# Nanobody design against Clostridium FliT

Target, the Clostridium flagellar protein FliT (possibly one domain of it): MKLDLERDMENLRDVTCELIDKLQKNDYDALENLMDERQKLLDNLEKLHCTKERYRDAIDQFQVITFQQKLSKIMAEKKHKLREKIDDISRRKSLTKGYNKHIGASIFSKKI

Starting nanobody, numbered sequentially along the chain: EVQLVESGGGLVQAGGSLRLSCVASGIISSSNLMAWYRQPPGNERDWVATILRRVTVYADSVKGRFTVSRDNAKNTLYLQMNSLEPEDTATYYCWDMKRKIWGQGTLVTVSS

Computed backbone of the complex, before any changes:
Amino acid sequence: MKLDLERDMENLRDVTCELIDKLQKNDYDALENLMDERQKLLDNLEKLHCTKERYRDAIDQFQVITFQQKLSKIMAEKKHKLREKIDDISRRKSLTKGYNKHIGASIFSKKI
Amino acid sequence: EVQLVESGGGLVQAGGSLRLSCVASGIISSSNLMAWYRQPPGNERDWVATILRRVTVYADSVKGRFTVSRDNAKNTLYLQMNSLEPEDTATYYCWDMKRKIWGQGTLVTVSS
């Protein structure tokens, strides 16, 4: 049985991979559901309160940064319509602050 | 018990091409992360490329020149290397993340 950290990191990578695949195909229909699932996984990972070393080891093991960087590049290259969908998703989650921006700063800092 | 066996390495002139194969003795799943790494002489093992499902990701140093692919019917992972440079000289290793196993490696030497 996998530990909660490793299970959630693997799931995070898999959801990130699916987002990349959908965006490469210009298929935006599942975007909100995948972003919701990704956010839940990020929230769960933050609540584990593991040591920085354990987080780093799991991130490296599952190549989470590799997939995050590719997702970030694809999102940066997409046109206005993608930005609109992302902005809409962020607003509908009742967030006065960007959870995606916050989570990216805490878990997916540029180095990791 | 699954084993990975790399082949296709050899001596090649700069600008040339090689295709590496990594044959698994068991079934490889598209939901399993497979990767290529390389170890230049006297250096640490560096990440080259990753494939998970339909998504491929490459190190910046090889992007546009190398292509990773998978033939699940043959339990084989490929690395097509084009426009080879002397800096690509290394032993190339196949990695199966789920099983946490490496192949034995295949040496690629790129001469001027």

All structures and effects described here are computed, and none rests on a binding measurement.

## CDR1 and CDR2 along the target helices

The L33F/T50N mutant scores far below the starting sequence. Binder Leu33 in CDR1 and Thr50 in CDR2 both lie against target Gln63 and Phe67, and Thr50 hydrogen-bonds to Gln63. The mutant has no reliable binding mode, and the damage cannot be divided between the added ring and the amide.

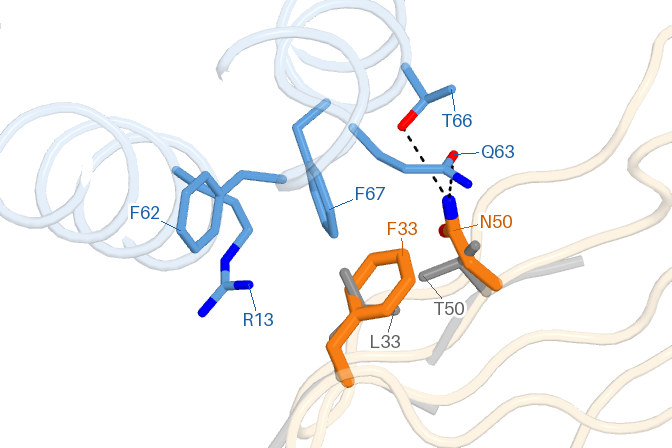
L33F/T50N near target Gln63 and Phe67, with old side chains in gray, new ones in orange and target residues in blue. Each close-up shows one of several predicted models, with close polar atoms joined by dashes; the description keeps to bonds found in a majority of the models.

L52E/R54N, in CDR2, is strongly disfavored by the calculation. Binder Leu52 rests on target Arg13, Cys17 and Phe67, while binder Arg54 sits near the like charge of target Lys25. Putting a carboxylate on Leu52's largely nonpolar patch may be costly, but no dependable complex emerges to confirm this.

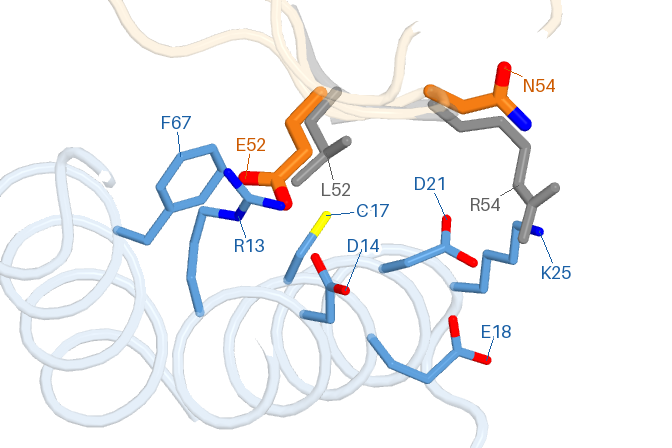
L52E/R54N overlaid on the parent pose, beside target Arg13, Cys17, Lys25 and Phe67.

With L52F/R54L, computed binding goes down sharply. Position 52 stays hydrophobic and the positive charge near target Lys25 disappears, yet the mutant finds no settled placement. Either substitution could be responsible.

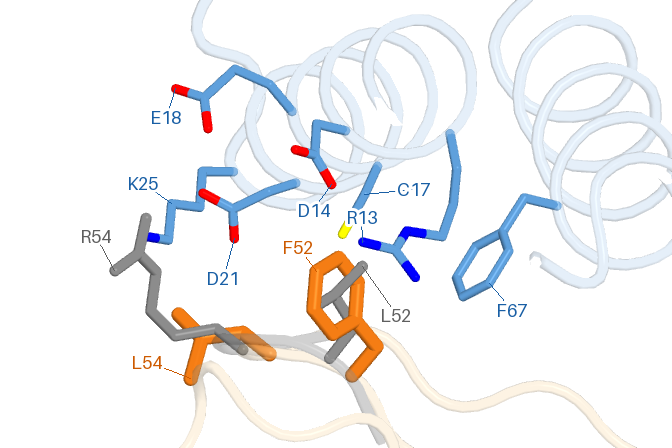
L52F/R54L with target Arg13, Cys17, Asp21, Lys25 and Phe67.

V55W scores far below the parent sequence. Binder Val55, also in CDR2, nestles among target Cys17, Ile20, Asp21 and Phe67. With tryptophan the docking becomes uncertain, which suggests that this site lacks room for an indole.

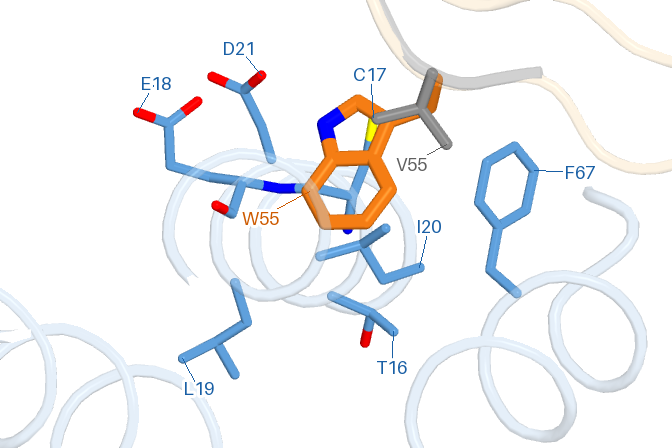
V55W superposed on the parent pose, among target Cys17, Ile20, Asp21 and Phe67.

## CDR3 and the face around target Cys17

S31N/M97Q is favored by the calculation and becomes the parent sequence. Binder position 31 in CDR1 makes no lasting target contact as either residue. In CDR3, Gln97 leans on target Phe62 just as Met97 does, and elsewhere binder Val57 loses touch with target Phe67. These contacts do not explain the gain, and neither substitution can be credited alone.

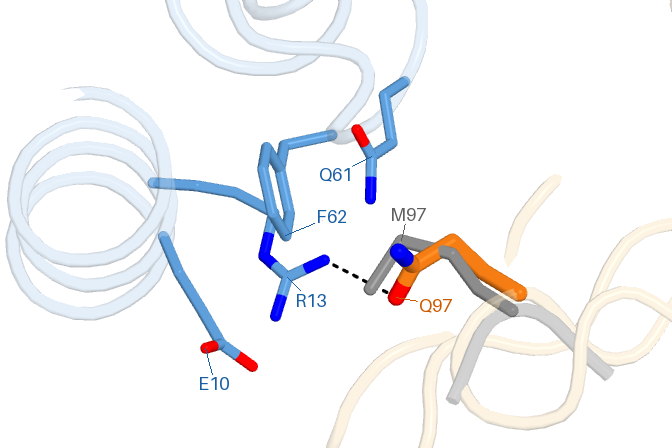
M97Q beside target Arg13, Gln61 and Phe62.

For V55W/K100L, predicted binding is greatly reduced. Binder Lys100 in CDR3 only grazes target Gln61, whereas Val55 is well surrounded. The mutant again lacks a trustworthy pose, and the tryptophan is the likely cause, since it has that effect by itself.

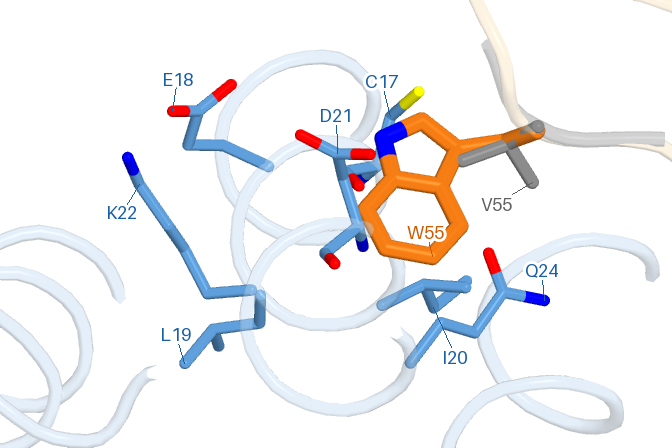
V55W laid over the parent pose, next to target Cys17, Ile20 and Asp21.

V55F also scores far below the parent sequence. The ring still meets target Cys17, Ile20 and Asp21 but gives up valine's contact with Phe67, and binder Leu52 comes away from Cys17. Even this smaller aromatic seems too bulky for the site.

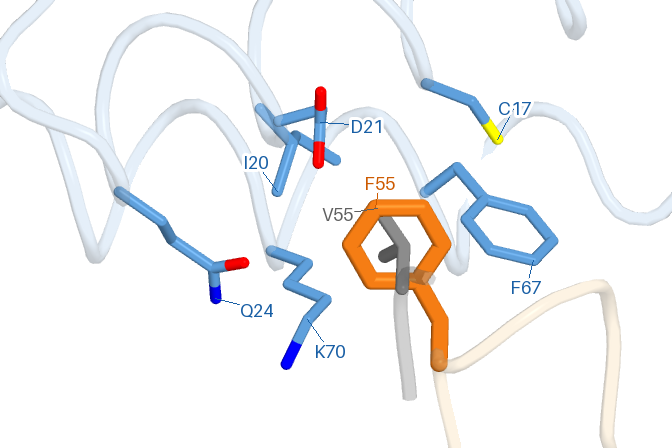
V55F among target Cys17, Ile20, Asp21 and Phe67.

With L52Y, computed binding goes up, and the substitution is carried forward. Tyrosine keeps leucine's contacts with target Arg13, Cys17 and Phe67, and extends to Asp14, which it both touches and hydrogen-bonds. Binder Arg53 gains a salt bridge to Asp14, while binder Arg54 and Trp95 reach target Asp21 and Gln61, respectively. Binder Leu33 leaves target Gln63. A broad, flat side chain may seat CDR2 better along the helix.

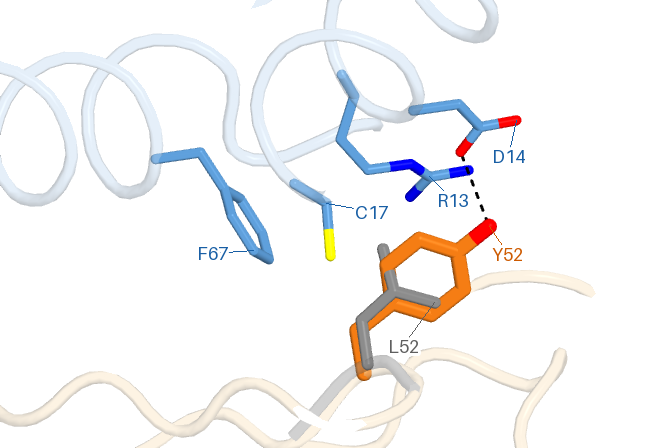
L52Y against target Arg13, Asp14, Cys17 and Phe67.

S29T leaves predicted binding essentially unchanged and is not kept. Neither serine nor threonine at this CDR1 position holds a steady contact with the target, so the extra methyl has little to act on.

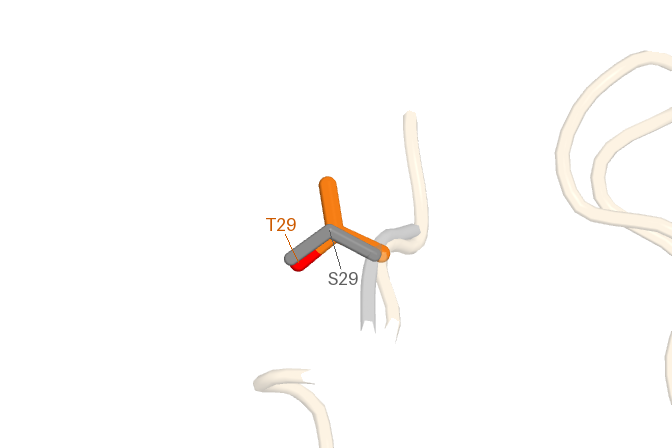
S29T, with no target residue near enough to draw.

Y52I is heavily disfavored by the calculation. Isoleucine still touches target Arg13 and Phe67 but loses Asp14 and Cys17, and binder Tyr37, in the framework, drops its hydrogen bond to target Gln63. A short, branched side chain apparently cannot cover the surface that the ring spans.

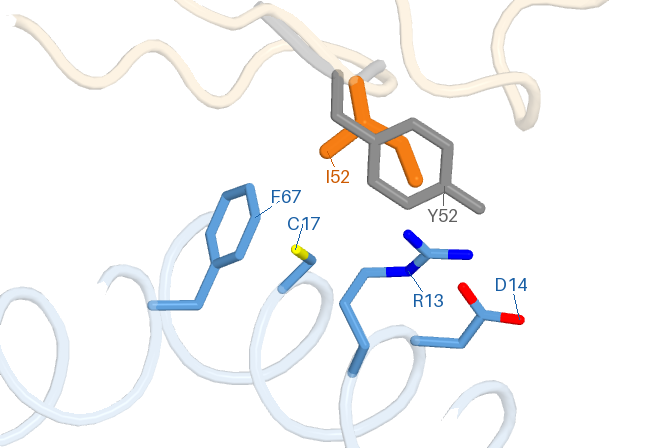
Y52I with target Arg13, Asp14, Cys17 and Phe67.

Y52A/R53K lands far below the parent sequence as well. Of tyrosine's partners, binder Ala52 retains only target Phe67, and binder Lys53 touches target Asp14 without arginine's salt bridge. Both losses plausibly matter, though their shares are unknown.

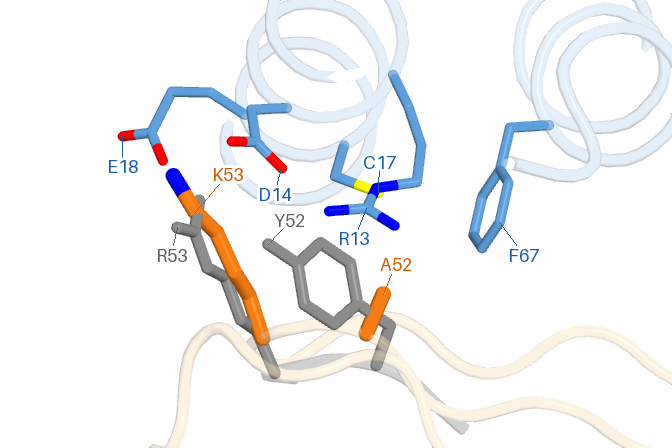
Y52A/R53K facing target Arg13, Asp14, Cys17 and Phe67.

## The region of target Gln61, Phe62 and Gln63

Q97Y/K100R scores about level with the parent sequence, which stays in place. Binder Tyr97 trades target Phe62 for Gln61 and Gln63, hydrogen-bonding to the latter, while Arg100 only brushes the Gln61 that lysine rests against. Binder Tyr37 loses its own bond to Gln63, so gains and losses may cancel.

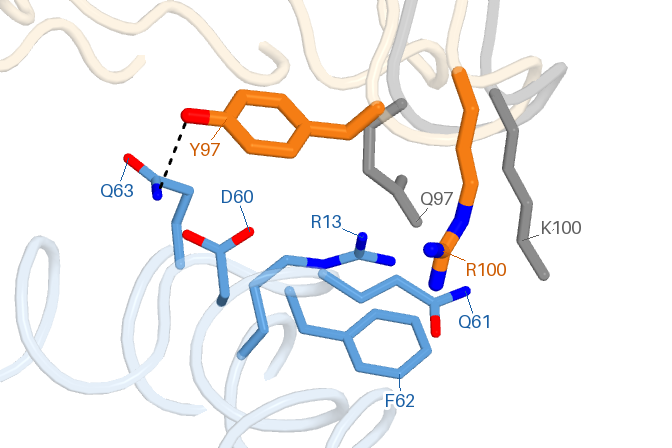
Q97Y/K100R near target Gln61, Phe62 and Gln63.

Computed binding goes down steeply for L33Y/Q97Y. Binder Leu33 lies on target Arg13 and Phe67; tyrosine exchanges Phe67 for Phe62 and hydrogen-bonds to the backbone of Gln61 and Phe62. Binder Tyr97 again bonds to target Gln63, while Tyr37 loses that bond and Thr50 leaves target Phe67. Since Tyr97 is tolerated in the previous mutant, suspicion falls on the ring at 33, or on crowding between the two tyrosines.

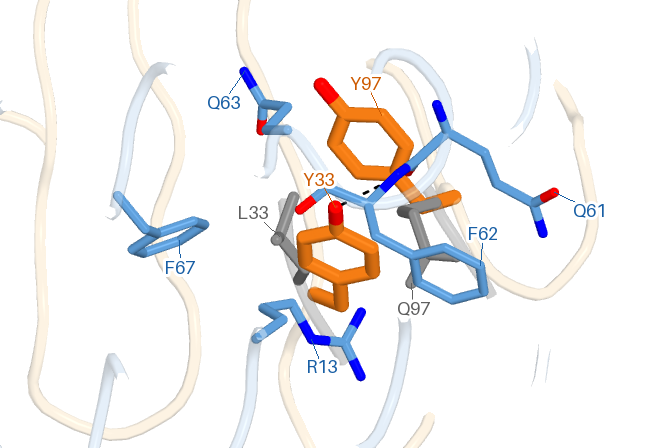
L33Y/Q97Y with target Arg13, Gln61, Phe62, Gln63 and Phe67.

With L33E, predicted binding is reduced. Glutamate forms a salt bridge with target Arg13 but abandons Phe67, as does binder Thr50, and binder Tyr37 no longer bonds to target Gln63. The ion pair may not repay the cost of stripping water from a carboxylate here.

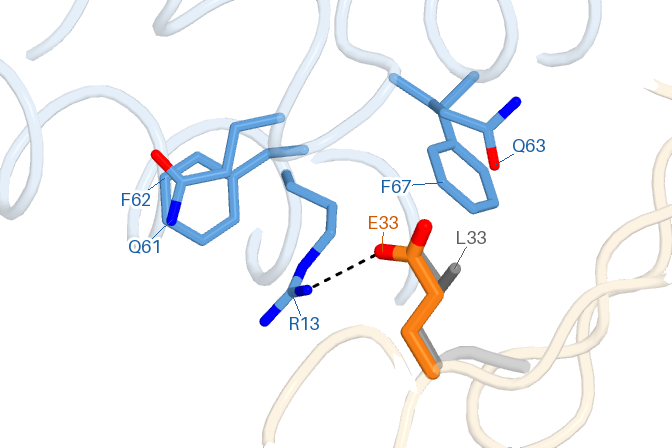
L33E beside target Arg13, Gln63 and Phe67.

## Around target Arg13, Asp14 and Asp21

Y52F leaves computed binding about the same and is not adopted. Phenylalanine covers the same target residues, Arg13, Asp14, Cys17 and Phe67, without the hydrogen bond to Asp14. The ring therefore seems to supply most of tyrosine's benefit. In hindsight, the poor showing of L52F/R54L probably reflects Leu54 or the earlier background.

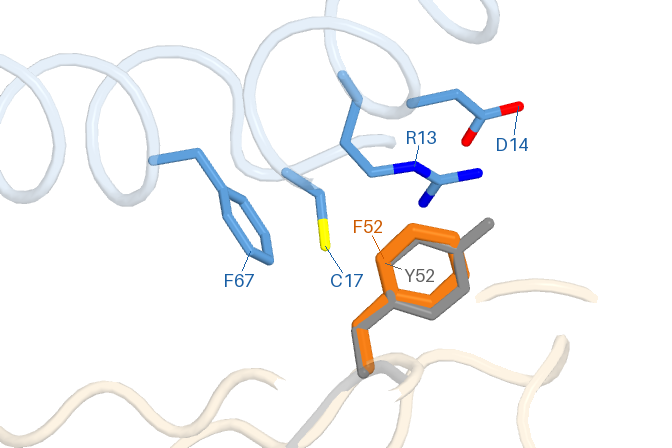
Y52F against target Arg13, Asp14, Cys17 and Phe67.

R53Y is disfavored by the calculation. Binder Arg53 pairs with target Asp14, whereas tyrosine finds no stable partner, and neighboring Arg54 no longer packs against target Asp21. The salt bridge appears to help anchor this part of CDR2.

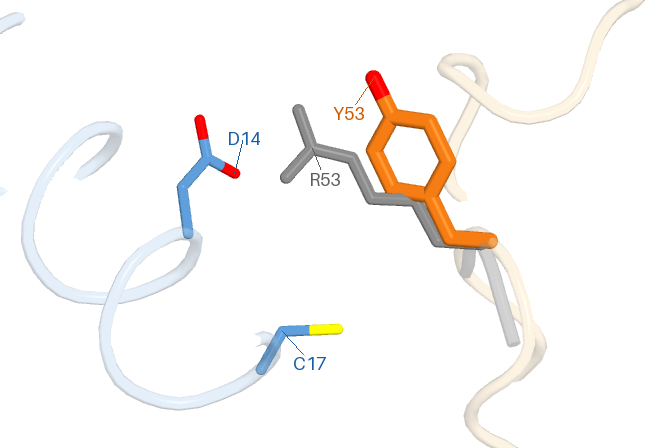
R53Y near target Asp14 and Cys17.

For L33Q/R54N, predicted binding is improved, and this mutant becomes the parent sequence. Binder Gln33 replaces leucine's packing on target Arg13 and Phe67 with hydrogen bonds to Arg13, Gln63 and the Gln61 backbone, and it touches Phe62. Unlike glutamate, its neutral amide can both donate and accept. Binder Asn54 hydrogen-bonds to target Asp21, giving up arginine's salt bridges to Glu18 and Asp21 but also its like charge near Lys25.

Elsewhere, binder Tyr52 and Gln97 gain hydrogen bonds to target Arg13 and Gln61, respectively. Binder Thr50 and Tyr52 leave target Phe67, and Tyr37 releases Gln63. The polar network may outweigh these losses, but the credit belongs to the pair of substitutions.

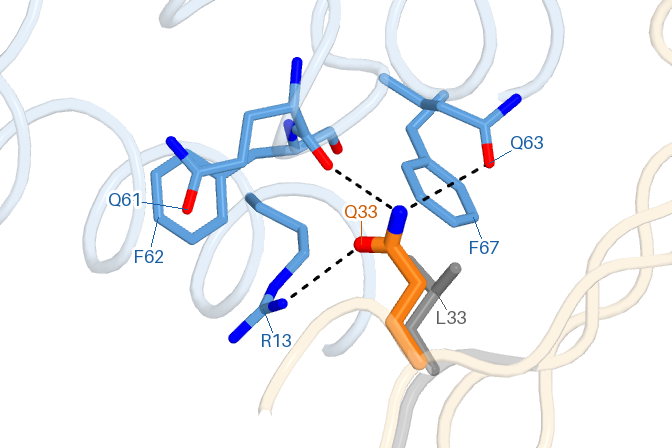
L33Q among target Arg13, Gln61, Phe62, Gln63 and Phe67.

Y52F on this new parent sequence again scores about even, and tyrosine is retained. The hydrogen bonds to target Arg13 and Asp14 vanish, while packing on those residues and Cys17 persists. Once more, the hydroxyl looks dispensable.

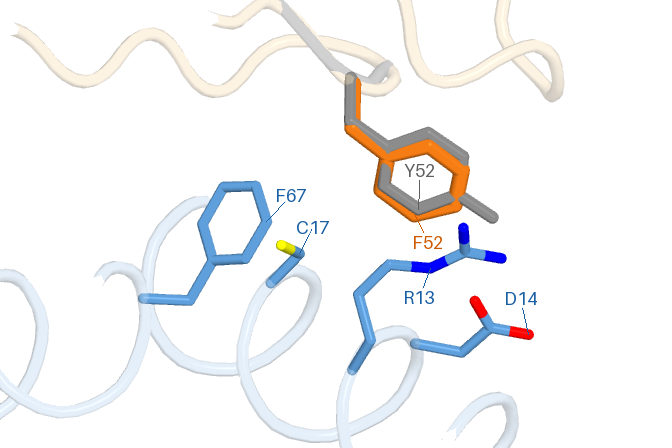
Y52F alongside target Arg13, Asp14 and Cys17.

T50F/Y52S scores far below the parent sequence. It removes both binder Thr50's hydroxyl, at a position that bonds to target Gln63, and the Tyr52 ring lying over target Arg13, Asp14 and Cys17. No convincing complex results. Losing the ring fits the other small replacements at 52, and a bulky Phe50 may add a clash.

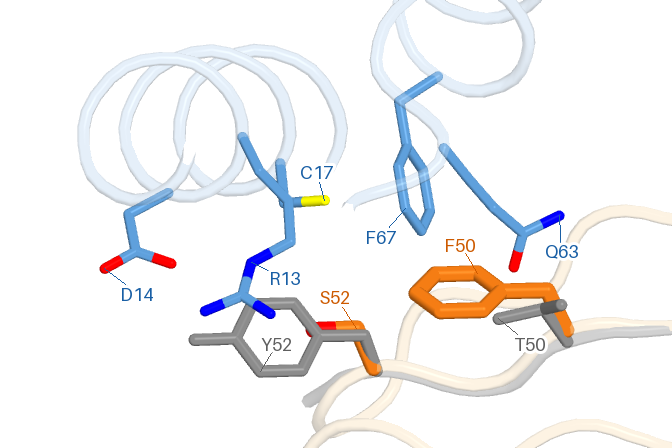
T50F/Y52S overlaid on the parent pose, with target Arg13, Asp14, Cys17 and Gln63.

## The interface as a whole

The best design carries S31N/L33Q/L52Y/R54N/M97Q. It scores far above the starting nanobody, and its interface is predicted with confidence.

Its sequence is: EVQLVESGGGLVQAGGSLRLSCVASGIISSNNQMAWYRQPPGNERDWVATIYRNVTVYADSVKGRFTVSRDNAKNTLYLQMNSLEPEDTATYYCWDQKRKIWGQGTLVTVSS

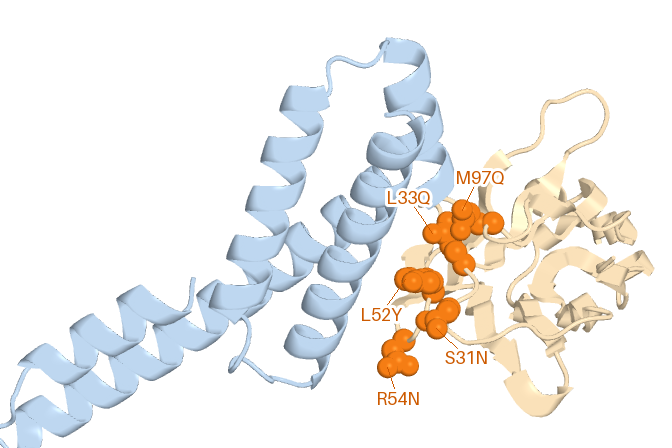
The final complex, with the target in pale blue, the binder in pale orange and side chains that differ from the start as orange spheres.

The predictions favor an aromatic ring, tyrosine or phenylalanine, at binder position 52 over target Arg13, Asp14 and Cys17. Next to it they favor Arg53, paired with target Asp14, and a compact Val55 against target Cys17, Ile20 and Phe67. Binder Trp47, Thr50, Thr56 and Val57 hold the stretch from target Gln63 to Lys70, with hydrogen bonds from Thr50 to Gln63 and from the Thr56 backbone to Lys70.

Neutral amides suit the polar sites in the models: binder Gln33 and Gln97 near target Arg13, Gln61 and Phe62, and binder Asn54 at target Asp21. Each arrives with a second substitution, so their individual worth is uncertain.

The calculations argue against aromatics at binder position 55, small or branched residues at 52, tyrosine in place of Arg53, and glutamate at 33. Rings at 33 and replacements of Thr50 also fare badly, though only in double mutants. A new salt bridge or hydrogen bond does not by itself ensure better predicted binding; the side chain also has to fit without dislodging its neighbors.